# Reworking a Nanobody Against Ferredoxin 4, Mutation by Mutation

The target is Ferredoxin 4 from Parabasalia.

Target sequence: MLCSVSNYRFFKLTVVTKAGEKVPINFNDGQTLFDAVSGTKAEGLQGKCGGSQVCGECHCKIPQNLYVVPDDDEKELLASGQDVTPTSRLACNLALNSKFDGATIEMTH

Starting nanobody, numbered sequentially: QVQLVESGGGLVQVGGSLRLSCVVSGSISSLGLMGWYRQAPGKRREMVADIYRRGVAAYAGSVKGRFTISRDNAKKTSYLQMNNVKPEDTGVYYCRLLFRGSYWGQGTQVTVSS

Structure prediction before any mutation:
């Protein structure tokens, strides 16, 4: 008996590094951007705090059409930094989904 | 103690404009993130706009391009300029200050009529 064929799909997005390099990122639904960049040239997005959301080093800018309002803890951490933008998020708290397929996300450091 | 007082609400025609103001009074060591939220009848309160101390603003997608938030730190005031209003903009508008927790105003009614 042949196994059932499943329709599983990896999604792709692009991270633009501080230096302007465009890094392709494969991701699955529900993965955080922080985790998705592990082992890639965009791994610098992870910063030094290991995703604990205490340092704000995983700061990125996302497209406006994908922007979801961060929770209050993330907002206060973003507010303590100097480089906040209208679409700033912390990658460690940014859960990806299929809407991010084909998106471009910019590192701020 | 910290108090937030909204003003400027009222009746506005579809496609029209309205400006809301919120003044923060009382003792607070720092003005943090100021914002505006709204609640339509039977719905949850939703974010409309936030503005950081340095003037950077973030908007809900439903109001982006139509509403503008601003602040005057010297006057401890935030403003919401509502342009090209739509019927779905009807609701009670609350100003908010986020600094080690939330401070809320009493709300001001905005009603968009055809």
């Amino acid at each position: 008996m042949l196994c059932s064929v499943s329709n599983y799909r990896f999604f792709k997005l692009t991270v633009v590094t501080k230096a302007g390099e465009k890094v392709p990122i494969n991701f699955n639904d529900g993965q955080t951007l922080f985790d998705a960049v592990s082992g890639t040239k965009a791994e610098g997005l992870q910063g030094k705090c290991g995703g604990s959301q205490v340092c704000g080093e995983c700061h990125c800018k996302i497209p406006q059409n994908l922007y979801v309002v961060p929770d209050d803890d993330e907002k206060e951490l973003l507010a303590s930094g100097q480089d906040v933008t209208p679409t700033s998020r912390l990658a460690c708290n940014l859960a990806l989904n299929s809407k991010f397929d084909g998106a471009t996300i910019e590192m701020t450091h | 103690q910290v108090q937030l007082v909204e003003s400027g609400g009222g009746l506005v025609q579809v496609g029209g404009s309205l400006r809301l103001s919120c003044v923060v009074s009382g003792s607070i060591s720092s003005l943090g993130l100021m914002g505006w939220y709204r609640q339509a009848p039977g719905k949850r309160r939703e974010m409309v706009a936030d503005i950081y101390r340095r003037g950077v603003a973030a908007y809900a997608g439903s109001v982006k391009g139509r509403f503008t938030i601003s602040r005057d730190n010297a006057k401890k005031t935030s403003y919401l300029q509502m342009n090209n209003v739509k019927p779905e903009d009807t609701g009670v508008y609350y100003c908010r200050l986020l600094f080690r927790g939330s401070y809320w105003g009493q709300g001001t009614q905005v009603t968009v009529s055809s």

Every structure and every binding effect described here was computed, not measured at the bench.

## 1. V56A with A57E

With V56A and A57E, the binder was expected to bind less tightly than the starting design. Both positions are in the binder's CDR2. Val56 had been packing against the target's Val84, Thr85 and Pro86, while its neighbor Ala57 only grazed Pro86. With both mutations in place, the model could not settle on a dependable placement for either residue. The pair swapped a larger nonpolar side chain for a smaller one and added a negative charge next door, and this trial can't say which change mattered. The starting design remained the best design so far.

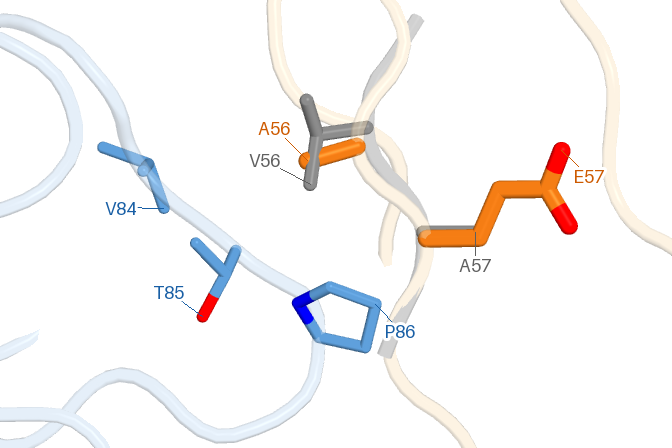
Close-up of V56A and A57E near the target's Val84, Thr85 and Pro86, with the old side chains in gray, the new ones in orange and the target's residues in blue. Throughout, dashed lines are the polar contacts of just the one model drawn; the text goes by what most predictions agree on, which may be fewer bonds.

## 2. G32D with A58V

The G32D and A58V variant's grip on the target was predicted to be tighter than before. Position 32 is in CDR1, where Gly32 had no steady contact with the target; Asp32 lightly touched the target's Ala79 and Ser80. Position 58 is in CDR2, and Val58 kept the packing that Ala58 already had against Tyr67 and Pro86. The binder's Lys64, in the framework, lost its contact with Gln64. A likely reason for the gain is that valine offers more nonpolar surface to Tyr67 and Pro86, but the two mutations were not separated. Both were carried forward, making this the best design so far.

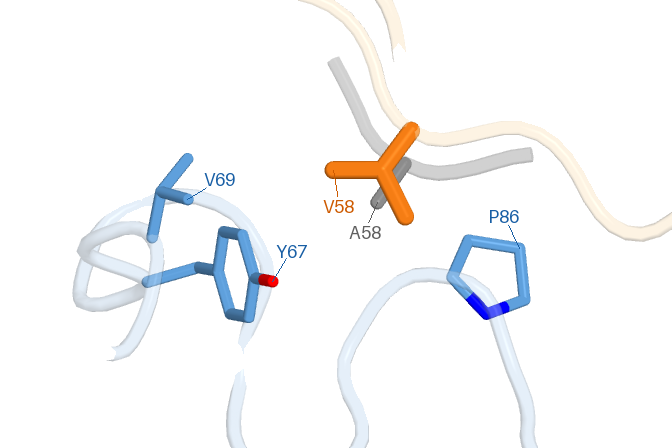
Close-up of A58V, with the target's Tyr67, Val69 and Pro86.

## 3. D32F with L33I

The binding outcome for D32F and L33I, with the best design so far as the point of comparison, was a predicted loss. Both residues are in CDR1. Phe32 packed against the target's Glu76, Ala79 and Ser80, where Asp32 had made only light contact with the last two. Ile33 kept Leu33's contact with Lys75 and added Ala79. So the mutated positions gained contacts, yet the design fell back. One change elsewhere may help explain it: the backbone of the binder's Gly101 no longer hydrogen-bonded to Glu76. Neither mutation was kept.

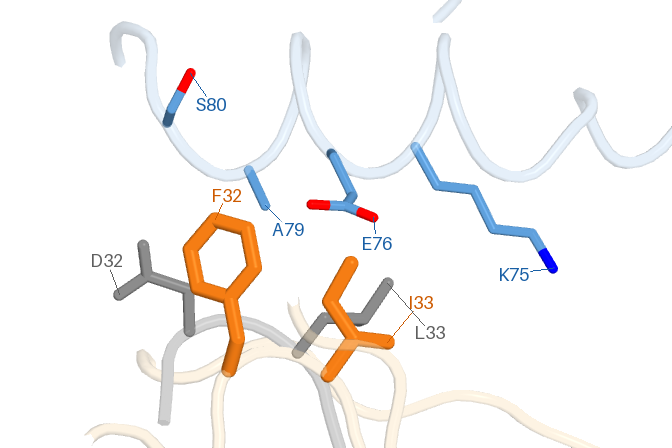
Close-up of D32F and L33I, with the target's Lys75, Glu76, Ala79 and Ser80.

## 4. D32G with R100G

Bottom line on D32G and R100G: poorer predicted binding. The first mutation put back the starting glycine in CDR1, and the second removed a long, positively charged side chain from CDR3. Gly32 lost the light touch on the target's Ala79 and Ser80. At position 100, the hydrogen bond to Glu76 came from the binder's backbone, so it survived the loss of the arginine side chain. The small contact given up by Asp32 may be part of the cost, though R100G could have contributed too. The best design so far kept Asp32 and Arg100.

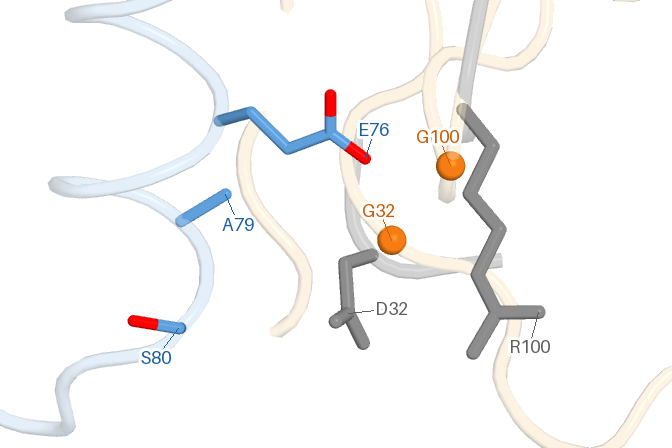
Close-up of R100G and D32G, with the target's Glu76, Ala79 and Ser80.

## 5. V56Y

With V56Y, the binder was expected to bind far less tightly. This was a single mutation in CDR2, so the result belongs to it alone. Val56 had packed against the target's Val84, Thr85 and Pro86. Once tyrosine replaced it, the model found no reliable placement for the residue. Tyrosine is much bulkier than valine, and the likely explanation is that this spot has no room for it. Val56 stayed.

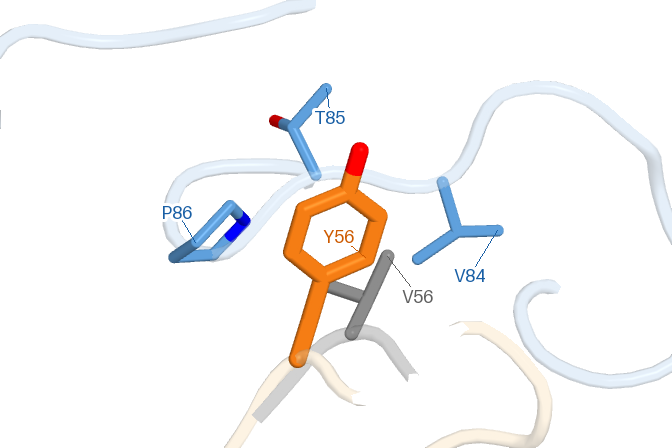
Close-up of V56Y, with the target's Val84, Thr85 and Pro86.

## 6. R96K with S102K

The R96K and S102K variant's grip on the target was predicted to be looser than before. Both positions are in CDR3. Lys96 reproduced what Arg96 had done: a salt bridge with the target's Asp72, with the like charge of Lys75 close by. Ser102 had barely reached Asp72, whereas Lys102 packed on it and formed a second salt bridge. On paper that looks like a gain, and the contacts don't explain the loss. Perhaps a second positive charge added little because Asp72 was already paired. Arg96 and Ser102 were retained.

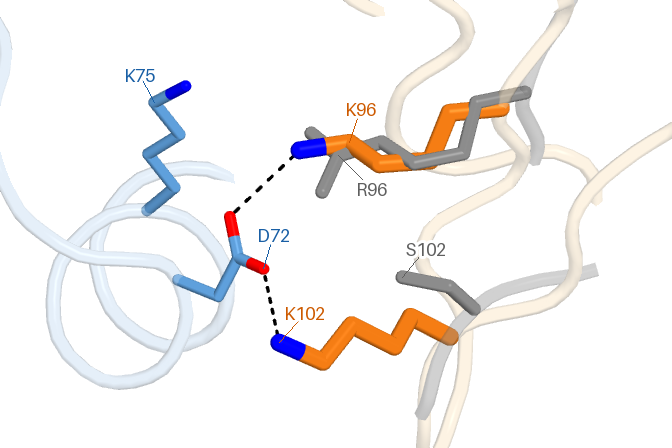
Close-up of R96K and S102K, with the target's Asp72 and Lys75.

## 7. L33A with G101D

The binding outcome for L33A and G101D, against the best design so far, was a large predicted loss. In CDR1, Leu33 had packed against the target's Lys75. In CDR3, Gly101 had given a backbone hydrogen bond to Glu76. Neither replacement could be placed with confidence. Aspartate carries the same negative charge as Glu76, so repulsion there is a plausible cause, but alanine also offers less surface than leucine, and the trial doesn't separate the two. The best design so far was unchanged.

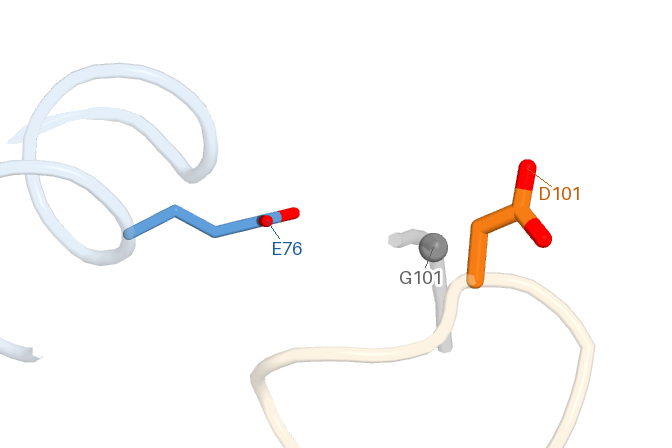
Close-up of G101D, with the variant laid onto the earlier design's pose and the target's Glu76 shown.

## 8. R96W with L98V

Bottom line on R96W and L98V: much poorer predicted binding. Both mutations fell in CDR3. Arg96 had held a salt bridge with the target's Asp72, and Leu98 had packed against Asp72, Lys75 and Glu76. The model gave no trustworthy position for either new residue. Tryptophan is large but uncharged, so it cannot replace the salt bridge, which probably hurt. Valine is also smaller than leucine, and its share of the loss is unknown. Arg96 and Leu98 stayed in place.

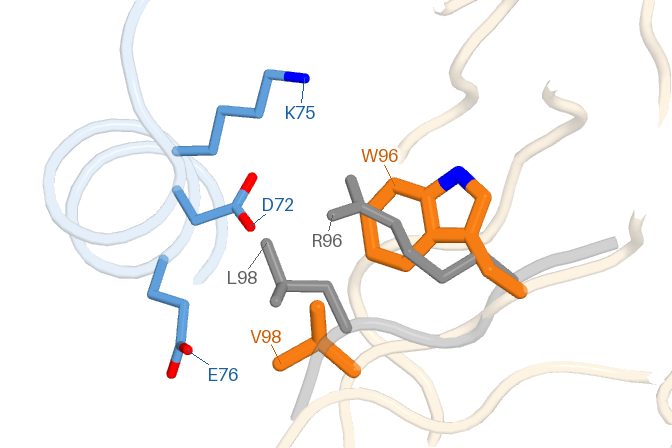
Close-up of L98V and R96W, with the variant laid onto the earlier design's pose and the target's Asp72, Lys75 and Glu76 shown.

## 9. Y52Q

With Y52Q, the binder was expected to bind far less tightly. Tyr52, in CDR2, had packed against the target's Leu78, Ala79 and Val84, a nonpolar group of side chains. Gln52 had no dependable placement in the model. Glutamine is polar and has no aromatic ring, so it is probably a poor match for that greasy surface. With only one mutation in play, the predicted loss can be assigned to it. Tyr52 was kept.

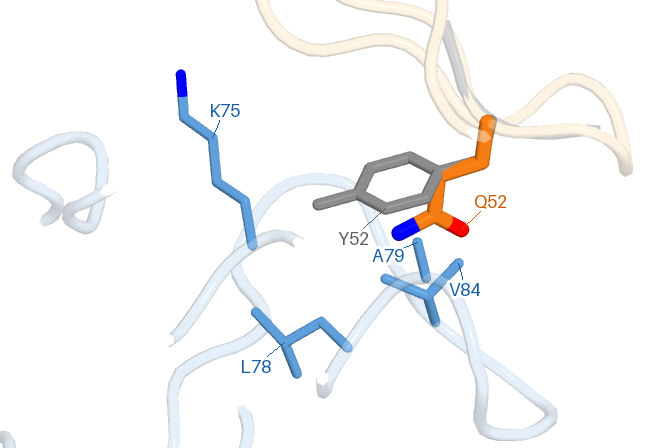
Close-up of Y52Q, with the variant laid onto the earlier design's pose and the target's Lys75, Leu78, Ala79 and Val84 shown.

## 10. V56A

The V56A variant's grip on the target was predicted to be tighter than before. This was one half of the pair from the first trial, now tested alone and in a binder that already had Asp32 and Val58. Ala56 still packed against the target's Thr85 and Pro86 but gave up Val84. Losing a contact doesn't explain a gain, though a smaller side chain may simply sit more comfortably in this part of CDR2, which would also fit the poor showing of tyrosine. V56A was carried forward into the new best design so far.

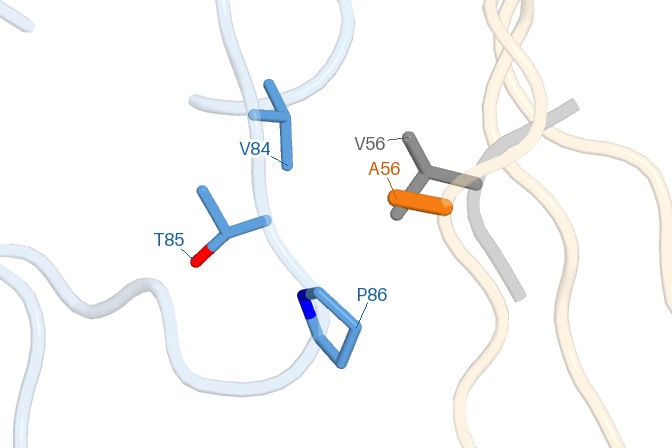
Close-up of V56A, with the target's Val84, Thr85 and Pro86.

## 11. Y52W

The binding outcome for Y52W, compared with the best design so far, was a predicted loss. Trp52 kept an aromatic ring in CDR2 and still packed against the target's Ala79 and Val84. It gave up Leu78, picked up packing on Lys75, and its side chain hydrogen-bonded to the backbone of Lys75. Meanwhile the binder's framework residue Tyr37 lost its own hydrogen bond to Lys75. The larger tryptophan may have disturbed that neighboring contact. Tyr52 remained in the best design so far.

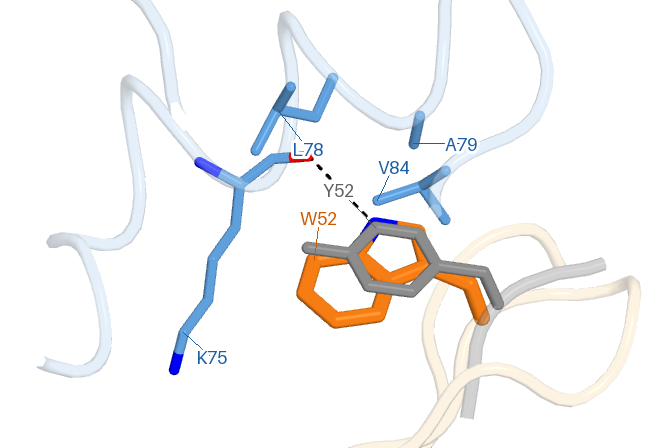
Close-up of Y52W, with the target's Lys75, Leu78, Ala79 and Val84.

## 12. R54G with A57E

Bottom line on R54G and A57E: improved predicted binding. Both are CDR2 mutations. Arg54 had formed a salt bridge with the target's Asp83, and Gly54 made no steady contact at all. Glu57 merely brushed Pro86, as Ala57 had. The notable gain was at an unmutated residue, Arg53, whose side chain now hydrogen-bonded to the backbones of the target's Ala79 and Gly81. Against that, Ala56 lost Pro86, Leu98 lost Asp72, and the backbone hydrogen bond from Arg100 to Glu76 disappeared. Arg53's new bonds may have outweighed those losses, but credit can't be divided between the two mutations. Both were carried forward.

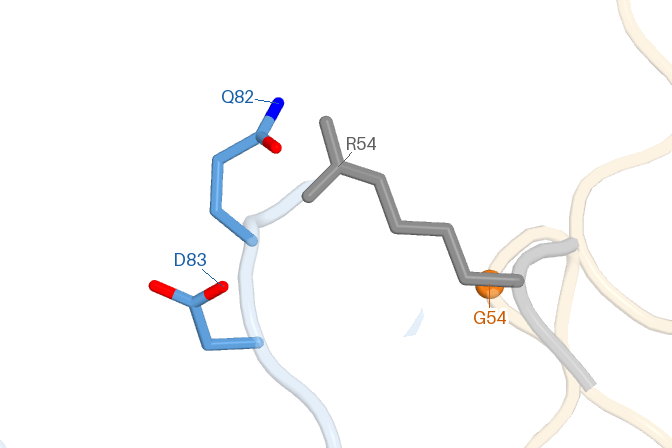
Close-up of R54G, with the target's Gln82 and Asp83.

## 13. D32G with R100G

With D32G and R100G, the binder was expected to bind less tightly. The same pair had been tried earlier, before V56A, R54G and A57E were in place. This time Asp32 had been packing against the target's Ala79, and Gly32 only skimmed it. Arg100 had barely touched Glu76, while Gly100 formed a backbone hydrogen bond to it. Arg53 lost its side-chain hydrogen bond to the backbone of Gly81. Glycine has no side chain to cover Ala79, which may account for some of the loss, but the two mutations again arrived together. Asp32 and Arg100 stayed.

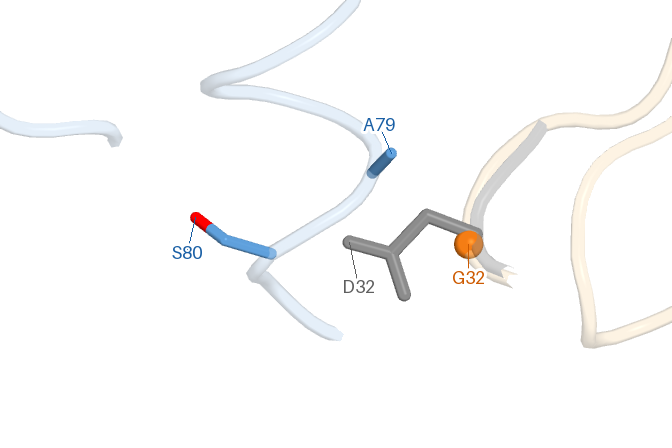
Close-up of D32G, with the target's Ala79 and Ser80.

## 14. E57D

The E57D variant's grip on the target was predicted to be about the same, no tighter or looser than before. Position 57 is in CDR2, at the edge of the contact with the target's Pro86. Glu57 barely met that proline, and Asp57 did the same. Both side chains are negatively charged and differ mainly in length, which probably matters little where contact is so slight. With nothing gained, the best design so far kept Glu57.

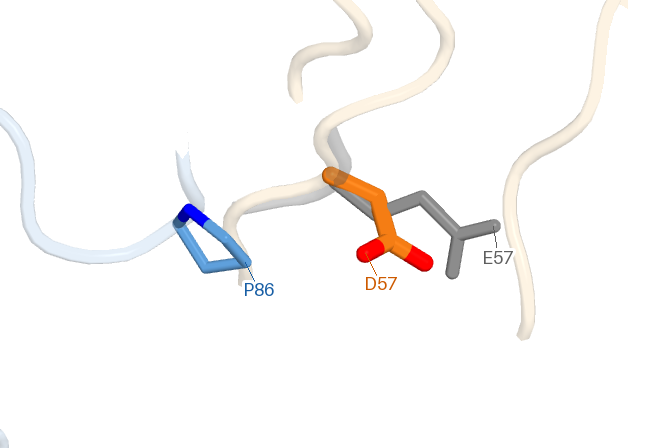
Close-up of E57D, with the target's Pro86.

## 15. R96G with S102F

The binding outcome for R96G and S102F, set against the best design so far, was a large predicted loss. Both positions are in CDR3. Arg96 had its salt bridge with the target's Asp72, and Ser102 lightly touched the same residue. Neither Gly96 nor Phe102 could be placed reliably. Glycine has no charge to offer Asp72, so the missing salt bridge is a reasonable suspect. Phenylalanine's bulk and lack of polarity may also have mattered. Neither mutation was adopted.

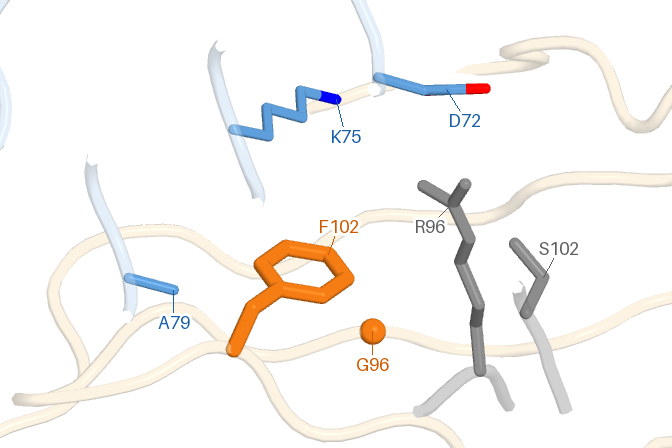
Close-up of R96G and S102F, with the target's Asp72, Lys75 and Ala79.

## 16. L33F with S102R

Bottom line on L33F and S102R: much poorer predicted binding. Leu33, in CDR1, had packed against the target's Lys75, and Ser102, in CDR3, had barely reached Asp72. The model lost confidence in where both replacements sat. Phenylalanine is larger than leucine and may be too big for position 33. Arg102 might have been expected to attract Asp72, but no such contact was reliably modelled. The two effects can't be told apart, and the best design so far stood.

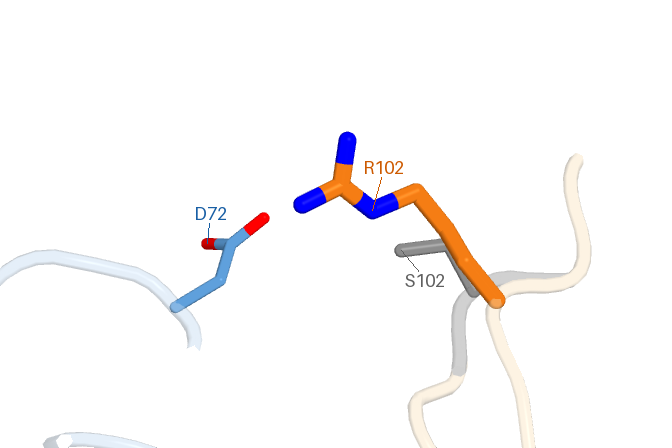
Close-up of S102R, with the variant laid onto the earlier design's pose and the target's Asp72 shown.

## 17. L33I with R96S

With L33I and R96S, the binder was expected to bind far less tightly. Leu33 had packed against the target's Lys75, and Arg96 had paired with Asp72. Neither Ile33 nor Ser96 had a dependable placement. Isoleucine is as nonpolar as leucine and much the same size, whereas serine gives up arginine's positive charge. The lost salt bridge is therefore the likelier cause, though that remains an inference from a paired trial. Leu33 and Arg96 were kept.

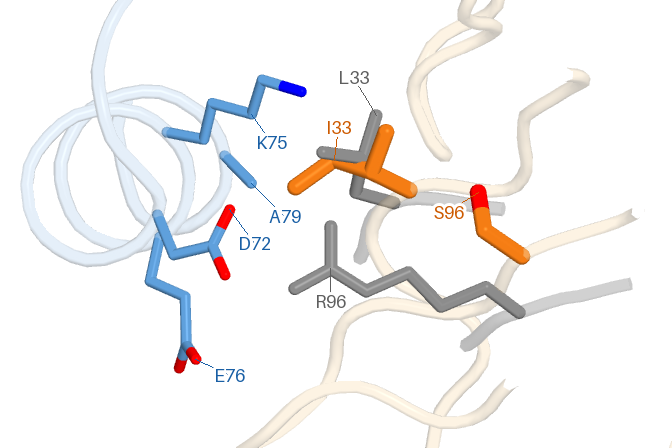
Close-up of L33I and R96S, with the target's Asp72, Lys75, Glu76 and Ala79.

## 18. L33G with L98M

The L33G and L98M variant's grip on the target was predicted to be far looser than before. Gly33 gave up Leu33's packing on the target's Lys75 and just touched Ala79. Met98, in CDR3, still packed on Lys75 but exchanged Glu76 for Ala79. Nearby, Arg53 traded its side-chain hydrogen bonds to the backbones of Ala79 and Gly81 for one to the backbone of Ser80, along with packing on Ser80 and a backbone-to-backbone bond with Ala79. Ala56 also lost Val84. Removing the nonpolar side chain at position 33 probably did harm, but L98M may share the blame. Neither was carried forward.

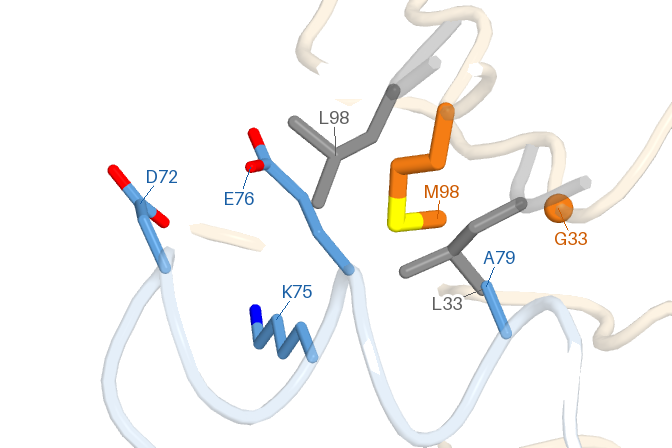
Close-up of L98M and L33G, with the target's Asp72, Lys75, Glu76 and Ala79.

## The overall best design

The overall best was the design from trial 12, carrying G32D, R54G, V56A, A57E and A58V. It was predicted to bind far better than the starting nanobody, and its interface was modelled with confidence.

Final sequence: QVQLVESGGGLVQVGGSLRLSCVVSGSISSLDLMGWYRQAPGKRREMVADIYRGGAEVYAGSVKGRFTISRDNAKKTSYLQMNNVKPEDTGVYYCRLLFRGSYWGQGTQVTVSS

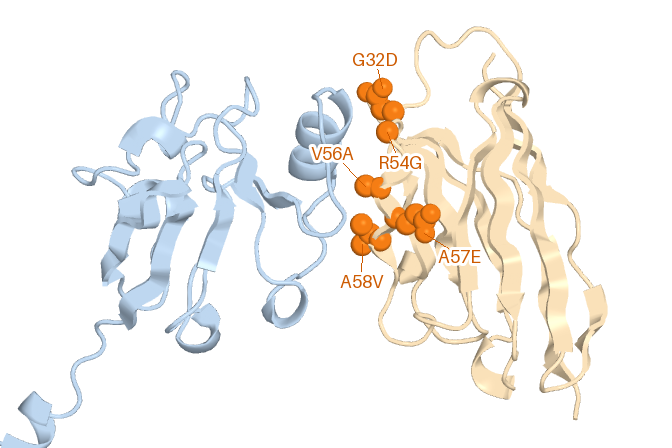
The whole final complex, with the target in pale blue, the binder in pale orange and the side chains that differ from the start as orange spheres.

## What this target wants from a binder

The clearest lessons come from mutations tested alone. At position 52, the predictions favor tyrosine against the target's Leu78, Ala79 and Val84: polar glutamine was far worse, and even aromatic tryptophan lost ground. At position 56, they favor a small nonpolar residue beside Val84 and Thr85. Alanine ranked ahead of valine, and tyrosine did badly. At position 57, glutamate and aspartate came out about equal.

Other lessons rest on paired mutations and deserve more caution. Position 96 appears to want arginine, paired with Asp72; every replacement lost, and the uncharged ones lost heavily. Position 33 appears to want leucine against Lys75, since smaller, larger and differently branched side chains all came out behind. Leucine also looks best at 98, glycine at 101 and serine at 102. Asp32 was favored over glycine and phenylalanine, and Val58 arrived in the same winning pair as Asp32. Arg54 proved dispensable when A57E came with its removal, and Arg53 then hydrogen-bonded to the target's backbone.

Some contacts were never tested by mutation: Tyr37 and Asp50, which both engage Lys75, and Met47, which packs on Val69. Keeping them is the cautious choice.

Overall, the predictions favor a snug nonpolar patch around Tyr52, along with binder charges that complement Asp72 and Lys75. They advise against bulk at position 56, against losing the positive charge at 96, and against assuming that an extra contact means tighter predicted binding.